# Nanobody substitutions at a helix-and-loop site on a hydrogenase expression/formation protein

A surface that mixes nonpolar and charged side chains poses a problem for a binder, which must cover the nonpolar groups without stripping water from charges it cannot pair. The site studied here, on a hydrogenase expression/formation protein from Gammaproteobacteria, was of this kind. The binder was a 113-residue nanobody, numbered sequentially along its chain rather than by an antibody scheme.

Target sequence: MPSPLVERLIEELNYPHLSEENFESFIQKEEFSVLFLTEQPKQFPESNDVAVILPELIKAFPKLTPAVVSTDYERELRGRYNFRAYPALVFLKQGKYLGDITKVRNWDEYMSMISDLLSKEPTCDPGIGTPVVFNPGPASCGH

Starting nanobody: QVQLQESGGGLVQAGGSLRLSCAASGNTSGIYIMGWYRQAPGKEREFVAAIYRDGSAIYADSVKGRFTISRDNAKNTVYLQMNSLKPEDTAVYYCASFGGGYWGQGTQVTVSS

A model of the two together, with the target as the first chain:
């Protein structure tokens, strides 16, 4: 169960709630997206901090479309994006990986880190076991 | 390396008021959002209120209209004014820094019926 603060993002702010069923269509549709992975916020109070901070980050970077990852799908995405700590914010451009920010950061850190991430070219997913899939273009990605 | 120190807890009659304070010390340069959680015996810790550096605030539904959070940025101190207290507000109240993940040790609030 999400905490009340994470639930507020979904219920009151209408952030998409992503599971296996809708994940791929969401990330392919959005120019820039940020995925919020919380673990169990009742046991990880830092996830509640990010839940409070995230709407303010979206105001600062309005190109980002936020989404909350369903807790039962988070393990799959941890493998795919190879981040090592919760809470995690994973940044994508048109479905391709830009980077992640784990743990809680200071406001100034978020401003510089997100600005840098949004200026980068995306890469293939960093996860172990990501297959090389034939995909014409300069780089081949396993999805 | 931030320490949070709560004060102002105590015993109060239903309908009464109490004001909690939370002073932050140490390396506070990155603290942007501060606030409060509470935990009653046998219950899960629940969010109460948070305040952003610009003074805007969010509240849990259970305390809206009764509690007011405020801050003094120069002192890195956050206040929780609790009015119209009810027995169900009885809990340990924890100050939290929403940047950096710091917590205080808690202050007891007991509302007698």
């Amino acid at each position: 169960m999400p905490s009340p603060l994470v639930e507020r993002l979904i219920e009151e702010l209408n952030y998409p709630h992503l599971s296996e069923e809708n994940f791929e269509s969401f990330i392919q549709k959005e120019e820039f997206s940020v995925l919020f992975l919380t673990e169990q916020p009742k046991q990880f109070p830092e996830s509640n901090d990010v839940a409070v901070i995230l709407p303010e980050l979206i105001k600062a970077f309005p190109k980002l479309t936020p989404a909350v990852v369903s807790t039962d799908y988070e393990r799959e995405l941890r493998g795919r994006y190879n981040f090592r700590a919760y809470p995690a914010l994973v940044f994508l451009k048109q479905g391709k990986y830009l980077g992640d920010i784990t743990k809680v950061r200071n406001w100034d850190e978020y401003m510089s880190m997100i600005s840098d991430l949004l200026s980068k070219e995306p890469t293939c997913d960093p996860g172990i076991g990501t297959p090389v899939v034939f995909n014409p273009g300069p780089a081949s990605c396993g999805h | 390396q931030v320490q949070l120190q709560e004060s102002g807890g105590g015993l109060v009659q239903a309908g009464g008021s109490l004001r909690l304070s939370c002073a932050a010390s140490g390396n506070t340069s990155g603290i942007y959002i501060m606030g409060w959680y509470r935990q009653a015996p046998g219950k899960e810790r629940e969010f109460v209120a948070a305040i952003y550096r610009d003074g805007s605030a969010i509240y849990a539904d259970s305390v809206k209209g009764r509690f007011t959070i405020s801050r003094d940025n120069a002192k890195n101190t956050v206040y929780l004014q609790m009015n119209s207290l009810k027995p169900e507000d009885t809990a340990v109240y924890y100050c939290a820094s929403f940047g950096g993940g710091y917590w205080g040790q808690g202050t007891q609030v007991t509302v007698s019926s």

The target's helices contributed L5, R8, N48, D49, V52, I53, E56, K59 and W107 to the site, and its loops contributed K42, V104, R105 and N106. All structures and effects described here came from computation, and none was measured by experiment.

Each variant was built on and compared with the best design up to that point, called the reference. The first reference was the starting nanobody, which could not be placed on the target with confidence. Substitutions always refer to the nanobody.

## The binding loops and the base of CDR3

A50→S/S97→R scored below the reference. It added a hydroxyl in CDR2 and a long, positively charged side chain at the base of CDR3. The binding mode was uncertain both before and after, so no contact explained the decline, and the two effects could not be separated.

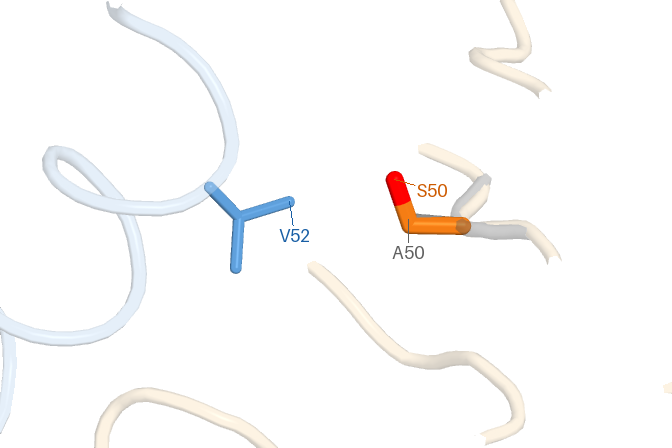
A50→S near target V52, with the old binder laid onto the new pose; in the close-ups the old side chain is gray, the new one orange and target residues blue. The close-ups each come from a single predicted structure, whose polar contacts are dashed; the text counts only contacts that most of the models share.

With I33→V in CDR1, predicted binding was essentially unchanged. Valine keeps the branched, nonpolar character of isoleucine with one carbon fewer. The isoleucine had no reliable placement, whereas the valine rested against target V52, a chemically compatible neighbor. That contact brought no net gain, and the substitution was not kept.

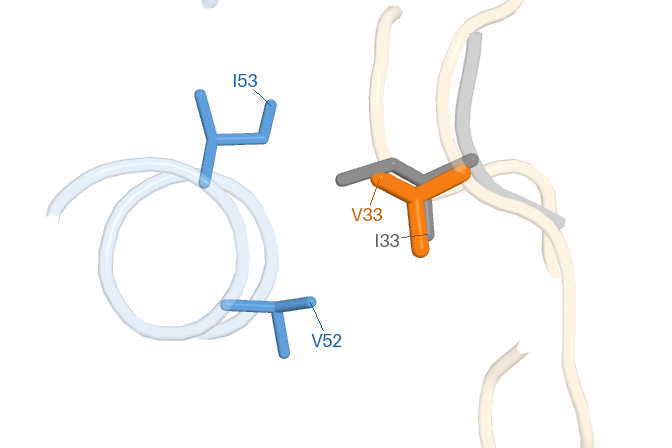
I33→V with target V52 and I53.

F98→K in CDR3 reduced predicted binding. An aromatic ring gave way to a flexible, charged side chain that is costly to bury. Neither design had a dependable pose, so the loss could not be traced to a particular contact.

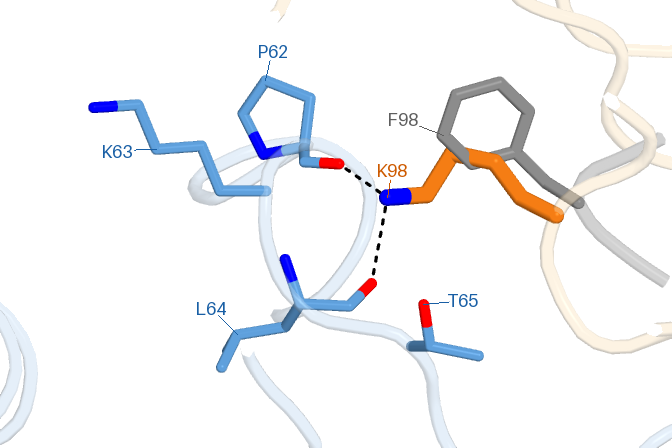
F98→K with target P62, K63, L64 and T65, the old binder laid onto the new pose.

G30→H/F98→R also scored below the reference, and its position on the target remained unresolved. The result resembled that of lysine at position 98, but the histidine replacing a flexible CDR1 glycine could equally have contributed.

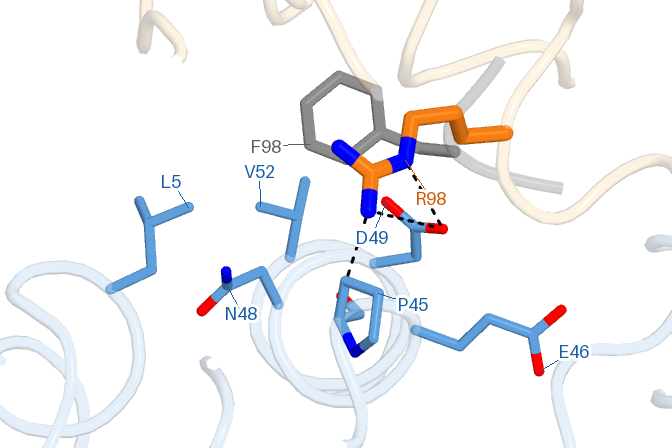
F98→R with target L5, P45, E46, N48, D49 and V52.

S97→N scored far above the starting design and became the reference. The asparagine made no persistent contact with the target, so direct contacts did not explain the gain. Its amide may instead have supported a useful conformation of CDR3.

The complex now had a defined arrangement. Nanobody F98 lay against target D49 and V52, G99 formed a backbone-to-backbone hydrogen bond with target N106, and Y32 rested on target W107. From the framework, Y37 hydrogen-bonded to target D49.

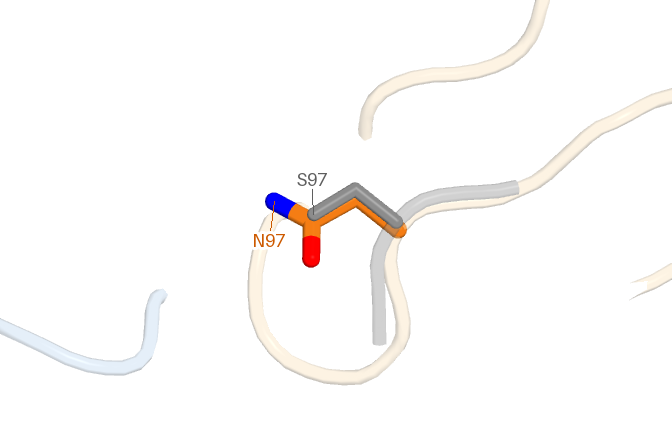
S97→N, with the old binder laid onto the new pose and no target residue close enough to be drawn.

## CDR3 and the target segment from V104 to W107

Predicted binding fell sharply with F98→P. The phenylalanine had covered target D49 and V52, and with proline there was no longer a credible pose. Proline offers much less nonpolar surface, restricts the backbone and lacks an amide hydrogen, so both lost packing and a distorted loop were plausible causes.

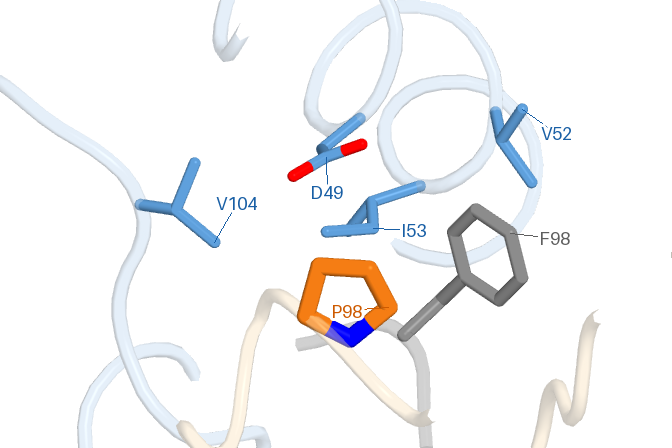
F98→P with target D49, V52, I53 and V104, the variant laid onto the earlier design's pose.

G99→S/G100→K scored below the reference. Position 99 lost its backbone hydrogen bond to target N106, and the serine only grazed target I53, V104, R105 and N106. The lysine lay against N106, where glycine had made light contact with R105 and N106. The nanobody also shifted, losing the hydrogen bond from its Y37 to target D49 and the contact of its I58 with target V52. One new local contact thus came with losses across the interface.

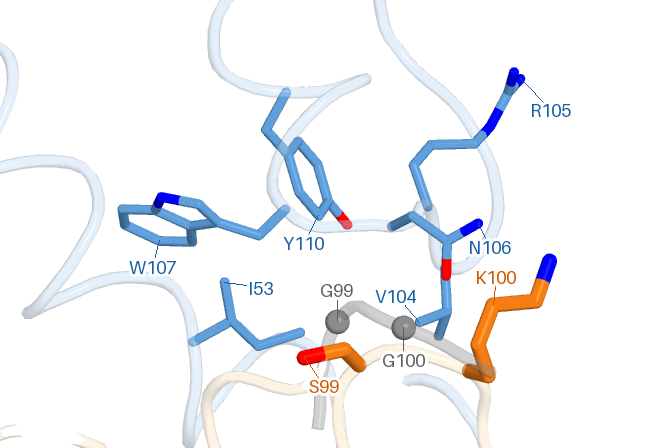
G99→S/G100→K with target I53, V104, R105, N106, W107 and Y110.

G101→V greatly reduced predicted binding. The glycine had no sustained contact with the target, yet the valine variant could not be positioned reliably. Glycine can adopt backbone angles that are unfavorable for a β-branched residue, which suggested that this position mattered through the shape of the loop.

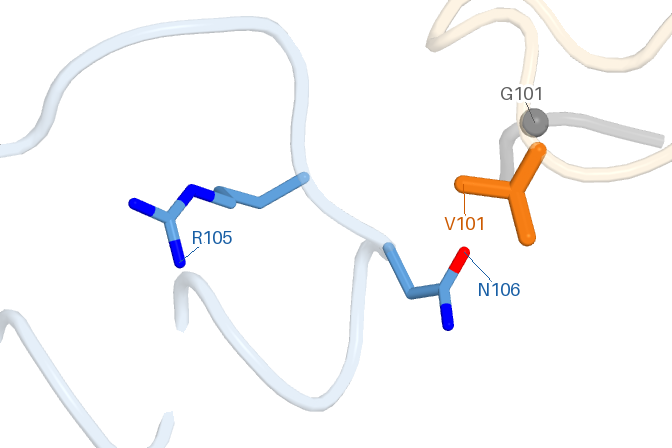
G101→V near target R105 and N106, the variant laid onto the earlier design's pose.

G99→D/G100→E scored far below the reference. The glycines had supplied the backbone bond to target N106 and slight contact with R105, and no well-defined complex remained after their replacement. Although an arginine was nearby, two adjacent carboxylates may have been costly to desolvate or too bulky for the loop. Their separate effects were not resolved.

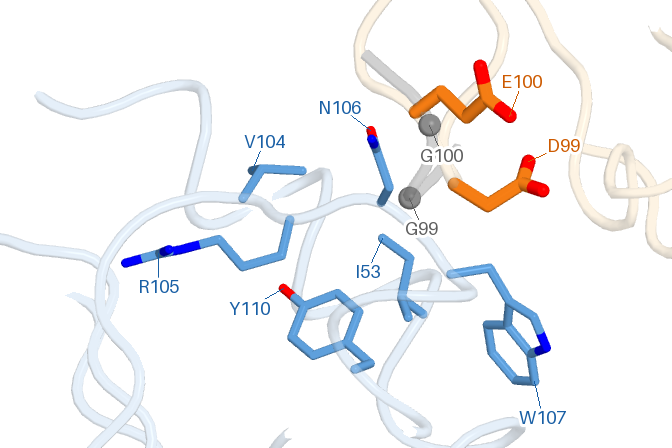
G99→D/G100→E with target I53, V104, R105, N106, W107 and Y110.

G99→S alone left predicted binding about the same. The serine preserved the backbone hydrogen bond to target N106, added another to W107 and packed against that tryptophan. The extra contacts yielded no clear advantage, and the reference was retained. Because serine was tolerated, the earlier decline with G99→S/G100→K probably arose from the lysine, alone or in combination.

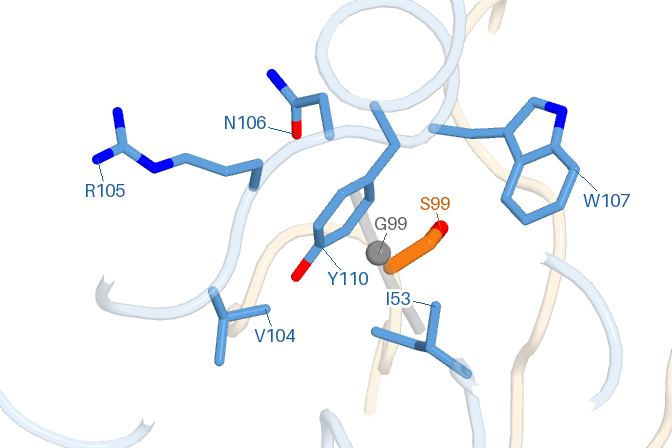
G99→S with target I53, V104, R105, N106, W107 and Y110.

## CDR1 and the surface around target V52 and W107

Predicted binding was much reduced by Y32→L/G100→T. In the reference, the tyrosine lay on target W107 and the glycine brushed R105 and N106, but the variant had no trustworthy placement. Leucine changed the shape presented to the tryptophan, while threonine put a branched side chain into the glycine-rich loop. Either could have been responsible.

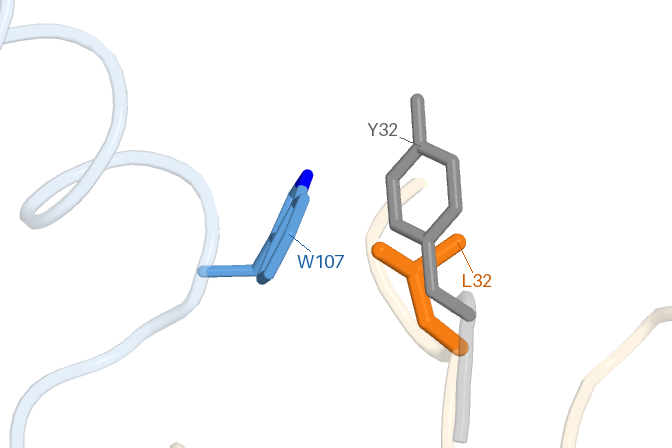
Y32→L with target W107.

Y32→T scored below the reference. Packing against target W107 was lost, the pose moved, and the threonine made only marginal contact with target D49. A short, polar side chain probably offered too little surface to hold the indole ring.

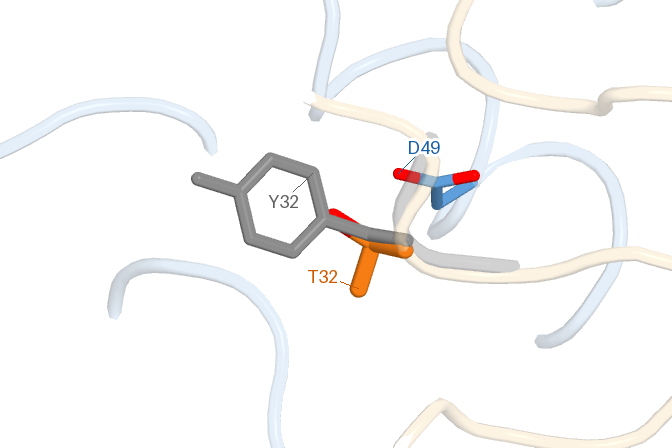
Y32→T with target D49, the old binder laid onto the new pose.

Y32→I scored level with the reference and was not adopted. Isoleucine maintained the packing on target W107, so an aromatic ring was not required. It is β-branched like threonine, which suggested that size and nonpolar character distinguished the two. Elsewhere, nanobody Y52 and I58 both lost contact with target V52, without an evident net penalty.

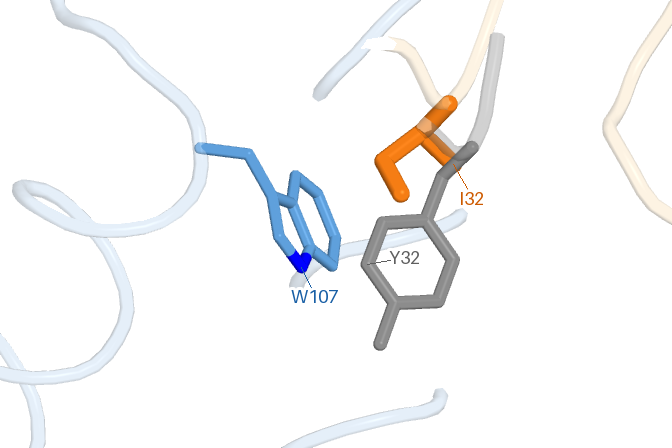
Y32→I with target W107.

Y32→I/I33→V improved predicted binding and became the reference, carrying S97→N with it. Nanobody I32 packed against target E56 as well as W107. At position 33, isoleucine had contacted target V52 and I53, whereas valine contacted only V52. Nanobody Y52 and I58 again lost their packing on target V52.

Since Y32→I alone had been neutral, the valine made the difference in this setting, although it had brought no gain in the starting design. A smaller residue at 33 may have let its neighbor settle more closely against the target.

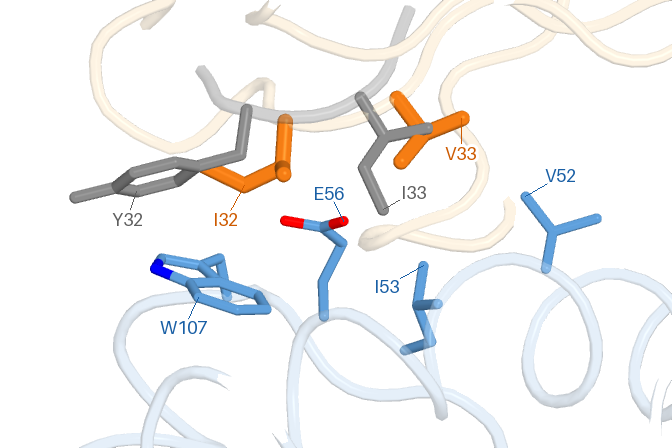
Y32→I/I33→V with target V52, I53, E56 and W107.

## CDR2 and CDR3 across the helical face

D54→Y/F98→Q scored far below the new reference. Nanobody D54 in CDR2 had only skimmed target K59, while F98 still covered target D49 and V52. The variant lacked a reliable binding mode. Replacing the ring with a polar amide was a plausible cause, consistent with the other losses at position 98, but the removal of a negative charge near K59 and the added bulk of tyrosine could also have mattered.

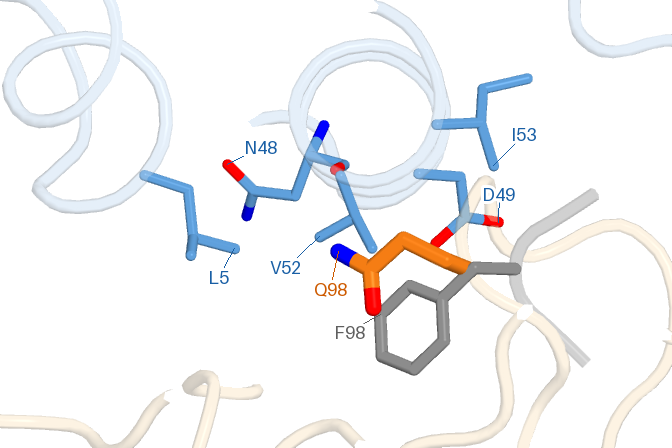
F98→Q with target L5, N48, D49, V52 and I53, the variant laid onto the earlier design's pose.

With G99→R, predicted binding was reduced. In this reference, the glycine lightly touched target I53, V104, R105, N106, W107 and Y110. Arginine packed against N106 and hydrogen-bonded to it, nanobody Y52 regained contact with target V52, and the G100 backbone formed a hydrogen bond to target D49. These gains did not account for the decline. The long, charged side chain may have fitted poorly in the space that glycine had occupied.

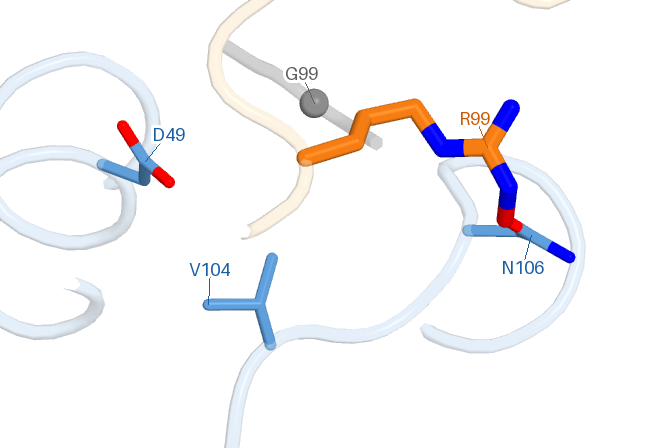
G99→R with target D49, V104 and N106, the old binder laid onto the new pose.

G99→S, now combined with the two CDR1 substitutions, scored above the reference and was kept. The diffuse, light contacts of glycine gave way to definite packing on target W107, and serine was presumably small enough to fit without crowding. The same substitution had been neutral beside Y32 and I33. Its value therefore depended on CDR1, possibly because positions 32 and 99 both contacted the same tryptophan.

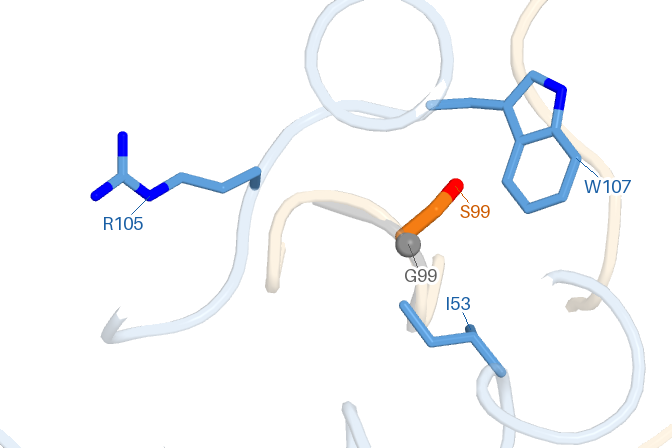
G99→S with target I53, R105 and W107.

## The assembled interface

The best design carried Y32→I/I33→V/S97→N/G99→S. It scored far above the starting nanobody, and its interface was predicted with confidence.

Final nanobody: QVQLQESGGGLVQAGGSLRLSCAASGNTSGIIVMGWYRQAPGKEREFVAAIYRDGSAIYADSVKGRFTISRDNAKNTVYLQMNSLKPEDTAVYYCANFSGGYWGQGTQVTVSS

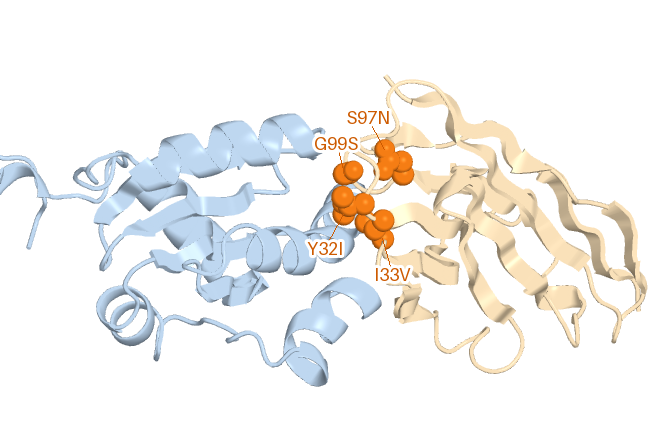
The whole final complex, with the target in pale blue, the nanobody in pale orange and the side chains that differ from the start as orange spheres.

The predictions favored nonpolar packing on the helical face and around target W107. Nanobody F98 covered target D49 and V52, V33 also met V52, and I32 spanned target I53, E56 and W107. Position 32 was best served by a substantial nonpolar side chain, with isoleucine paired to the smaller valine at 33. Position 99 suited a small residue, with serine against W107 preferred once that pair was present. Asparagine at 97 gave a large gain, apparently indirectly.

Unchanged residues completed the modelled interface. Nanobody Y37 hydrogen-bonded to target D49, Y102 to target N106, and the G100 backbone to that of target R105. Nanobody Y52 bonded to the backbone of target V52 and packed on V52 and E56, while nanobody E44, F47 and I58 lay against target K42, L5 and R8, respectively. Of these positions, only 100 was varied.

The predictions argued against replacing F98, placing a short polar residue at 32, or introducing arginine at 99 or valine at 101. They also favored keeping glycine at 100, although it was only ever changed alongside another residue. Despite the charges on this site, every variant that introduced a charged side chain into CDR3 scored below its reference. The computed preference was for a compact, uncharged CDR3 that set a phenylalanine on the helix and brought its own backbone close to the target's loop.